The target was a DUF982 domain-containing protein from Rhizobium, possibly just one domain of it: MPELSPVPIKEISAQIHGVGGYKTVHTVADLAGILMSNNWPKKAGDPFFQRAIAACLTALEVQGQGEKARKAFVDAARKAGITVLPDDAVRH

The starting binder was an antibody Fv: VH: EVQLVESGGDLVKPGGSLKLSCAASGFTFSAYWMSWVRQTPDKRLEWVATISADGSSTYYPDTVKGRFTISRDNAKNTLYLQMSSLKSEDTAMYYCTRPINLGSVTLGVFHYWGQGTSVTVSS VL: NIMMTQSPSSLAVSAGEKVTMNCKSSQSLFDTELQQNKLAWYQQKPGQSPKLLIYWAAIRLSGVPDRFTGSGSGTDFTLTISSVQTEDLAVYYCHQLLRVDSTTFGGGTKLEIK

Predicted structure:
Amino acid sequence: MPELSPVPIKEISAQIHGVGGYKTVHTVADLAGILMSNNWPKKAGDPFFQRAIAACLTALEVQGQGEKARKAFVDAARKAGITVLPDDAVRH
Amino acid sequence: EVQLVESGGDLVKPGGSLKLSCAASGFTFSAYWMSWVRQTPDKRLEWVATISADGSSTYYPDTVKGRFTISRDNAKNTLYLQMSSLKSEDTAMYYCTRPINLGSVTLGVFHYWGQGTSVTVSS
Amino acid sequence: NIMMTQSPSSLAVSAGEKVTMNCKSSQSLFDTELQQNKLAWYQQKPGQSPKLLIYWAAIRLSGVPDRFTGSGSGTDFTLTISSVQTEDLAVYYCHQLLRVDSTTFGGGTKLEIK
């Protein structure tokens, strides 16, 4: 049966499995999955987490705006102490 | 654009039956759980039924269990509510609703609502 | 079933005033896996269907003005409108969705503008 389109994004790797433990994803649906996973350290009361969830929802509903969701995810990851590549590497 | 259009509301006598329909468009209907929610004349909202995306699971509150049946036809993008043994307290506006999905996860909030179809159960 | 109690049942305020309305559940709505409270707020303007404003107690749906704020946790929740506008005249409902088979609404708070 047809599934919702996952909305593509520029590749991102998030360090959610400890040192060297990166998960690489290419879609907004996968970003939402990481945010909702048990590997995400601080969900309760975190406005960065909430904005990232909201941005993922918007992107999935409109079937677009994947880069806005990706940016909100990067912001939430940085607040939560999660390294993201290539975004964190490019800053150096 | 997501649209939900309910139909089939009518005036019926107690003990009667009625089947409501909800025509869905603007989204992949088969990917979404769907629900019916009713609003009684005193403006209270009451959840009535929920059906899983593939139709394999259905859920009801005790107030309607055994009298109402939710179903769907994914080929026709249509949700149904079969009501039987109707009572005066079933008088309400009946809304078709669609939840939020985040990827493969359904959040269960009622995001989109139709305009409703009115059911009156009266002698 | 989880009972949902809203207060006050109605209130009237002038445009520009701050409004706070409360919702209390008979048991905790906190989901330990998601680390979120499974509570939503809806607005229903006269003659319209309900409209989702806030989910997971505090997340505004896209397009909802930032004057609407949801807060609280566990069993006590609040919807705040920081500066009421005339178009905010509505009944507001809270809704618990902790379990798929027993989701319930509060009785509503009617907001009127003087």

The target site had a largely hydrophobic helical surface, including Met36, Phe49, Ile53, Cys56 and Leu57, along with an acidic Glu61, the loop around Lys43 and an N-terminal stretch containing Leu4. CDR-H3 and CDR-L2 covered the helices, CDR-L1 met the loop, and CDR-H1 lay against Leu4.

All structures and binding effects here were computed, and only experiments could confirm them. Antibody residues are labelled VH or VL and numbered sequentially along each chain; unlabelled residues are the target's. Each mutant was built from and compared with the parent, the best design up to that point.

The first mutant combined VH His111Tyr, VH Tyr112Ser and VL Arg60Phe, and predicted binding was reduced. VH Tyr111 lay against Glu61 as the histidine had, while VH Ser112 gave up a faint contact with that glutamate. VL Phe60 merely grazed Ala54, and VL Ile59 slipped off Ile53. The new aromatic rings thus seemed to add little.

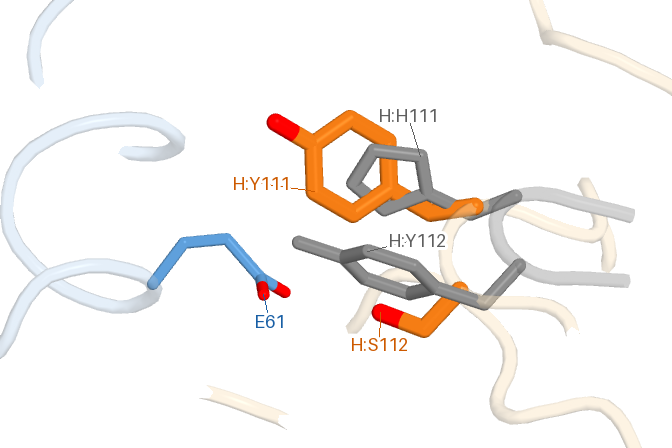
VH His111Tyr and Tyr112Ser are shown near Glu61, with old side chains gray, new ones orange and target residues blue. Each close-up shows one of several predicted models, with close polar atoms joined by dashes; the description keeps to bonds found in a majority of the models.

With VL Leu29Val and Gln36Leu, both in CDR-L1, computed binding went down. In the parent, VL Gln36 hydrogen-bonded to the Lys43 backbone and rested on Phe49, whereas VL Leu29 had no steady contact. The mutant could not be placed reliably on the target, so the cause remained unclear.

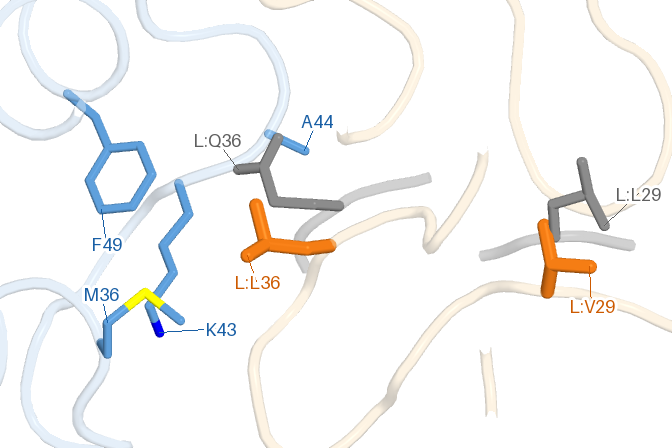
VL Gln36Leu and Leu29Val are shown with Met36, Lys43, Ala44 and Phe49.

Pairing VH Asn101Leu with VL Gln35Arg was predicted to be strongly deleterious. VH Asn101 had only brushed Leu4, Leu57 and Leu60, and VL Gln35 had leaned on Lys43. No dependable model of the complex emerged, and neither substitution could be singled out.

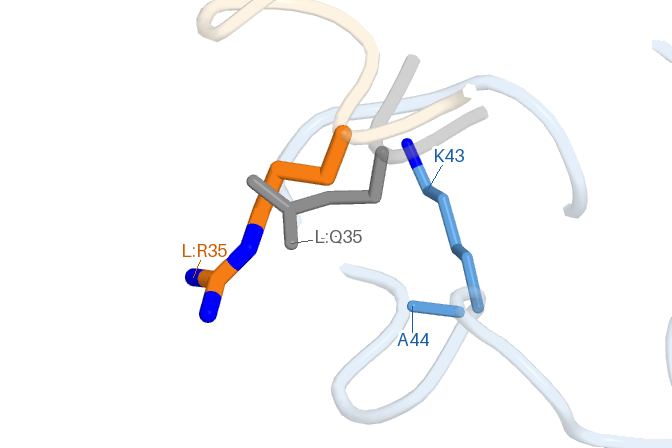
VL Gln35Arg, overlaid on the parent's pose, is shown with Lys43 and Ala44.

Next came VH Ser104Gln with VL Gln35Arg and Gln36Leu, and predicted binding was greatly improved. VL Arg35 now hydrogen-bonded to the backbone of Asn38, Trp40 and Pro41. Arginine's long side chain can donate to several carbonyls at once, which plausibly outweighed the like charge of nearby Lys43. VL Leu36 gave up the glutamine's hydrogen bond but packed against Phe49 and Lys43, and the backbone bond to Lys43 from VL Glu33 passed to VL Leu34. VH position 104 made no steady contact before or after.

Both VL substitutions had appeared in losing mutants, so their value apparently depended on what accompanied them. All three were carried into the new parent.

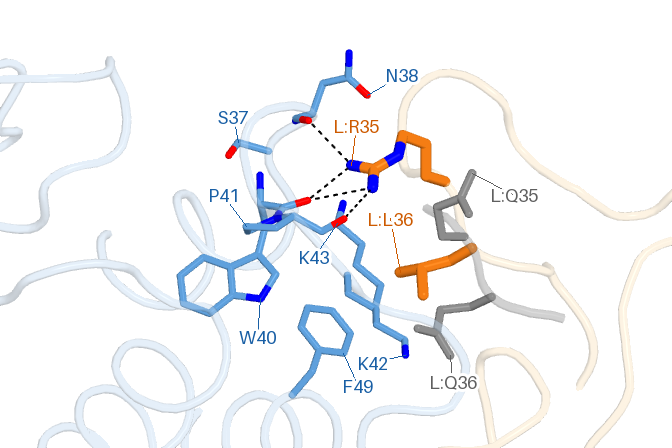
VL Gln35Arg and Gln36Leu are shown with the Ser37–Lys43 loop and Phe49.

A mutant carrying VH Ser30His, Ala31Ser and Leu102Ile was predicted to bind much more weakly. VH Leu102 had reached Ala32, Met36, Ile53, Cys56 and Leu57; isoleucine, which branches closer to the backbone, missed Ile53 and Cys56. VH Ser31 lost the alanine's contact with Leu4 and only skimmed Pro2, and VH position 30 stayed clear of the target. Thinner hydrophobic packing in two places was a likely cause, despite a new contact between VH Tyr112 and Glu61.

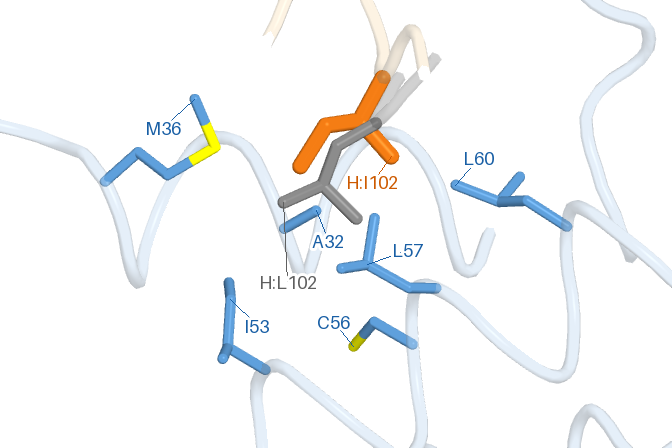
VH Leu102Ile is shown among Ala32, Met36, Ile53, Cys56, Leu57 and Leu60.

Computed binding went down sharply with VH Ile100Trp and the reversion VL Arg35Gln. The reversion removed the arginine that had bonded to the loop backbone, and tryptophan put a much larger ring where VH Ile100 had sat on Leu57. Either might have been costly, but the mutant's placement was too uncertain to tell.

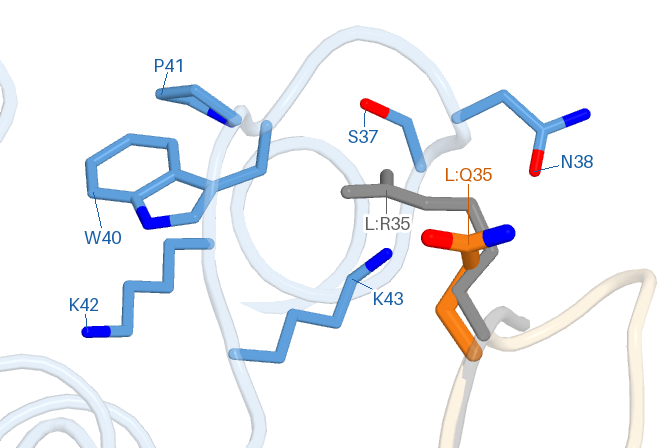
VL Arg35Gln is shown beside the Ser37–Lys43 loop.

The combination of VH Arg98Thr, VH His111Arg and VL Arg60Tyr was far inferior by the score. VH Thr98 lost the salt bridge to Glu61, and VH Arg111 formed one where histidine had made only glancing contact. VL position 60 still just grazed Ala54. The bridge had in effect moved, which suggested that its geometry, or another role of VH Arg98 at the base of CDR-H3, mattered as well as charge.

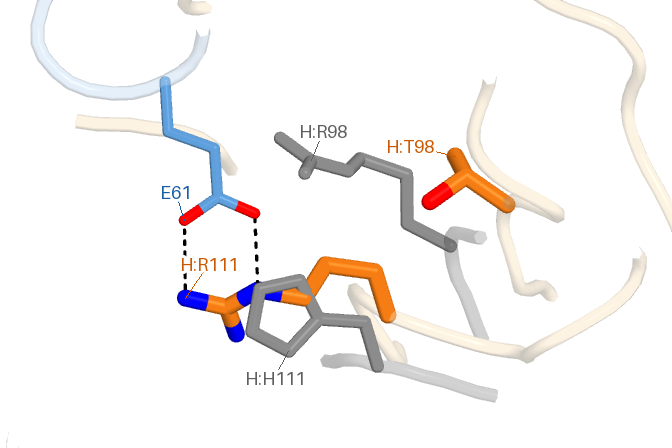
VH His111Arg and Arg98Thr are shown with Glu61.

For VH Ser30Asn with Leu102Met, predicted binding was greatly reduced. VH Asn30 gained a contact with Pro2, but VH Met102 missed Ile53 while keeping the leucine's other partners. As with isoleucine, being hydrophobic and similar in size did not seem to be enough, although VH position 30 had changed in both mutants too.

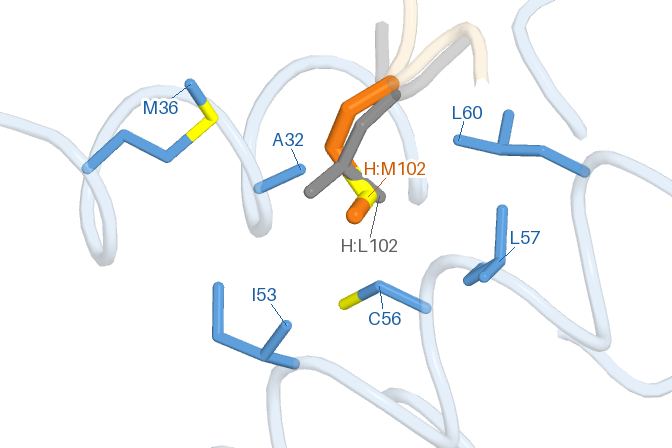
VH Leu102Met is shown among Ala32, Met36, Ile53, Cys56, Leu57 and Leu60.

In CDR-H1, VH Ala31Val and Tyr32Leu together were predicted to be highly deleterious. VH Val31 stayed on Leu4, but VH Leu32 lost the tyrosine's contact with it. Farther away, VH Val105 came off Met36, VL Tyr55 off Leu57 and VL Ile59 off Ile53. These scattered losses suggested that the original pair helped seat the whole antibody.

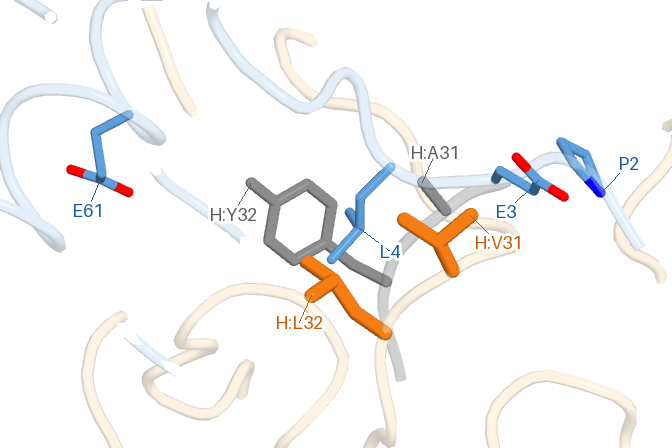
VH Ala31Val and Tyr32Leu are shown with Pro2, Glu3, Leu4 and Glu61.

When VH Gly108Asn was combined with VL Glu33Lys, computed binding went up. VH position 108 had no steady contact in either form, and VL Lys33 only brushed Asn38, as the glutamate had. VH Leu102 even lost contact with Ala32 and Cys56. The contacts did not explain the gain, but this mutant became the parent.

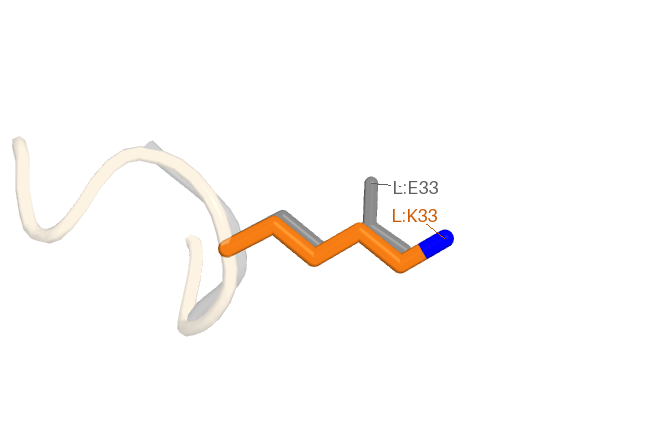
VL Glu33Lys is shown, with no target residue close enough to be drawn.

The mutant with VH Asn101Leu and His111Leu was predicted to bind more tightly. VH Asn101 had been resting on Leu4, whereas the leucine lightly touched Leu4, Leu57 and Leu60. VH position 111 remained at the fringe of Glu61, and VH Leu102 regained Cys56. A nonpolar residue may have suited the three target leucines, though VH Asn101Leu had also been part of a losing pair and was never tested alone. Both substitutions were kept in the new parent.

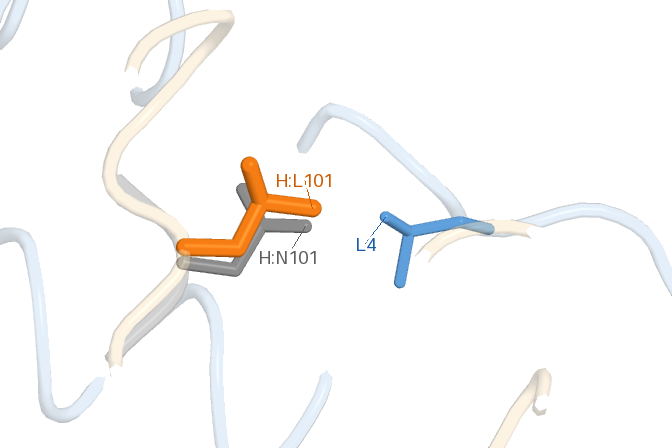
VH Asn101Leu is shown next to Leu4.

VL Leu34Asp and Leu97Asp left predicted binding essentially unchanged. VL position 34 kept its hydrogen bond to Lys43, as expected for a bond made through the main chain, and VL position 97 stayed off the target. VH Leu111 settled onto Glu61, while VL Arg35 stopped packing against Lys43. The parent was retained.

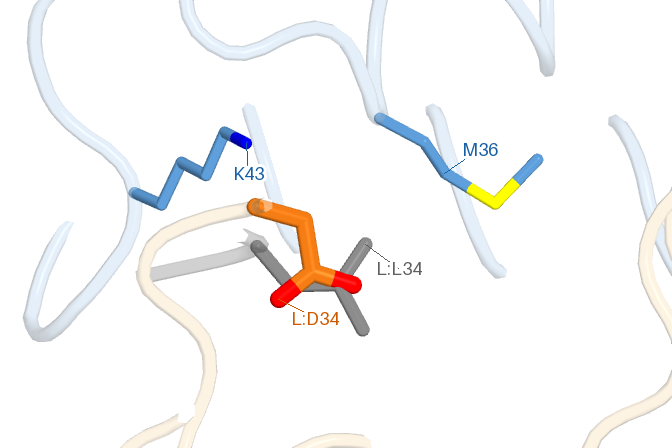
VL Leu34Asp is shown with Met36 and Lys43.

Introducing VL Lys33Ile and Leu61Thr drove computed binding far down. The original residues had made only marginal contacts, VL Lys33 with Asn38 and VL Leu61 with Leu57. The mutant had no trustworthy bound structure, and those slight contacts offered little explanation for so large a drop.

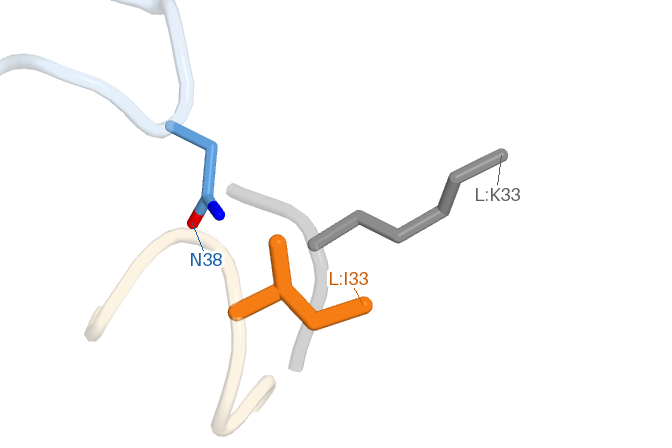
VL Lys33Ile, overlaid on the parent's pose, is shown with Asn38.

VH Leu101Lys with VL Arg35Tyr was also predicted to bind far more weakly. In the parent, VL Arg35 made its loop backbone bonds, bonded further to Asn38 and packed on Lys43, a network tyrosine would be unlikely to reproduce. VH Lys101, meanwhile, put a charge where leucine had bordered three target leucines. Both explanations were tentative, since the mutant could not be positioned with confidence.

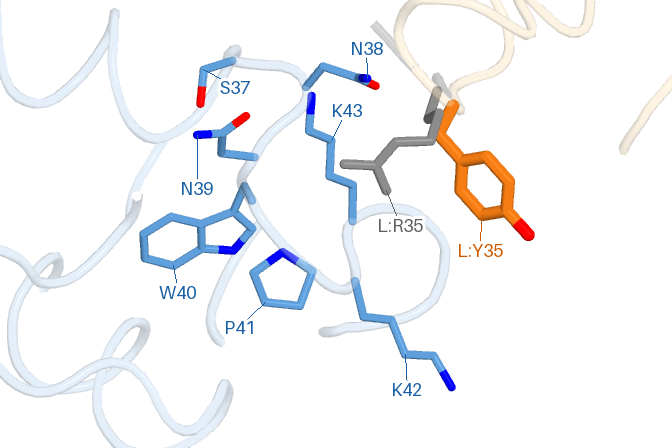
VL Arg35Tyr, overlaid on the parent's pose, is shown with the Ser37–Lys43 loop.

Combining VH Thr28Tyr, VH Leu102Trp and VL Leu61Met gave a mutant that was much inferior by the score. VH Tyr28 traded the threonine's hydrogen bond to the Pro2 backbone for packing on Glu3 and Leu4. VH Trp102 touched the same residues as the leucine, and VL Met61 made firmer contact with Leu57. The lost bond or a strained fit of the bulky tryptophan could have been responsible; extra contact alone did not secure a better prediction.

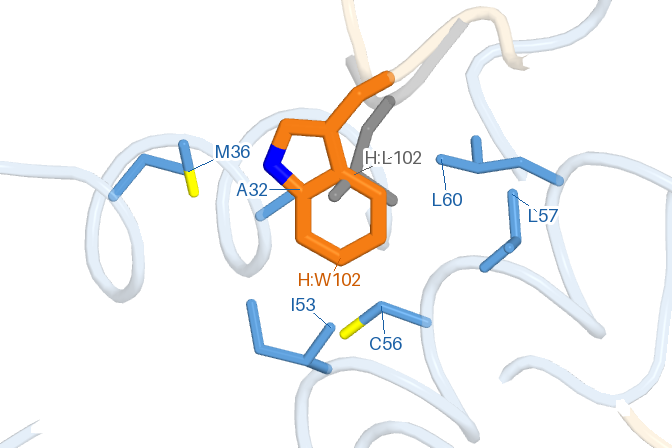
VH Leu102Trp is shown among Ala32, Met36, Ile53, Cys56, Leu57 and Leu60.

The best design overall carried VH Asn101Leu, Ser104Gln, Gly108Asn and His111Leu, with VL Glu33Lys, Gln35Arg and Gln36Leu. It had a confidently modelled interface and was predicted to bind much more tightly than the starting antibody.

Its sequence was: VH: EVQLVESGGDLVKPGGSLKLSCAASGFTFSAYWMSWVRQTPDKRLEWVATISADGSSTYYPDTVKGRFTISRDNAKNTLYLQMSSLKSEDTAMYYCTRPILLGQVTLNVFLYWGQGTSVTVSS VL: NIMMTQSPSSLAVSAGEKVTMNCKSSQSLFDTKLRLNKLAWYQQKPGQSPKLLIYWAAIRLSGVPDRFTGSGSGTDFTLTISSVQTEDLAVYYCHQLLRVDSTTFGGGTKLEIK

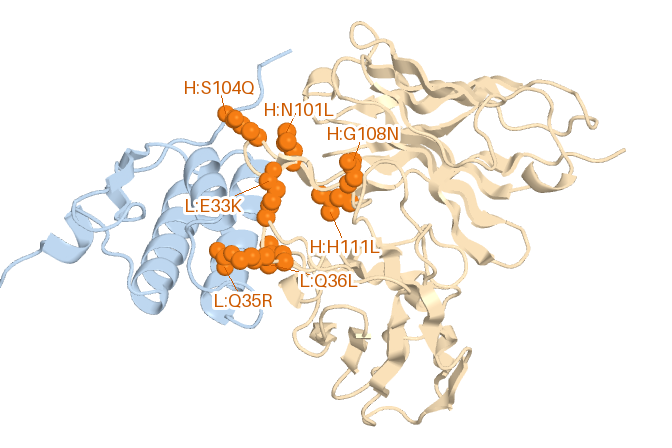
The whole final complex is shown with the target pale blue, the antibody pale orange and side chains that differ from the start as orange spheres.

Taken together, the predictions favored close hydrophobic cover of the helical surface around Met36, Ile53 and Leu57. VH Leu102 sat at its center, supported by aliphatic VH Ile100, VH Val105 and VL Ile59 and by aromatic VL Tyr55 and Trp56. At the target's loop, they favored an arginine at VL 35 to bond with the backbone, beside a leucine at VL 36 against Phe49 and Lys43, while VL 34 tolerated either leucine or aspartate. Elsewhere, the preferred designs kept VH Arg98 paired with Glu61, and VH Thr28, Ala31 and Tyr32 near the target's N-terminus.

The predictions disfavored mutants that reshaped or enlarged VH Leu102, replaced VL Arg35, moved the salt bridge, or put tryptophan at VH 100 or lysine at VH 101. Because substitutions always came in groups, and some appeared in both winners and losers, these preferences applied most securely to the combinations tested.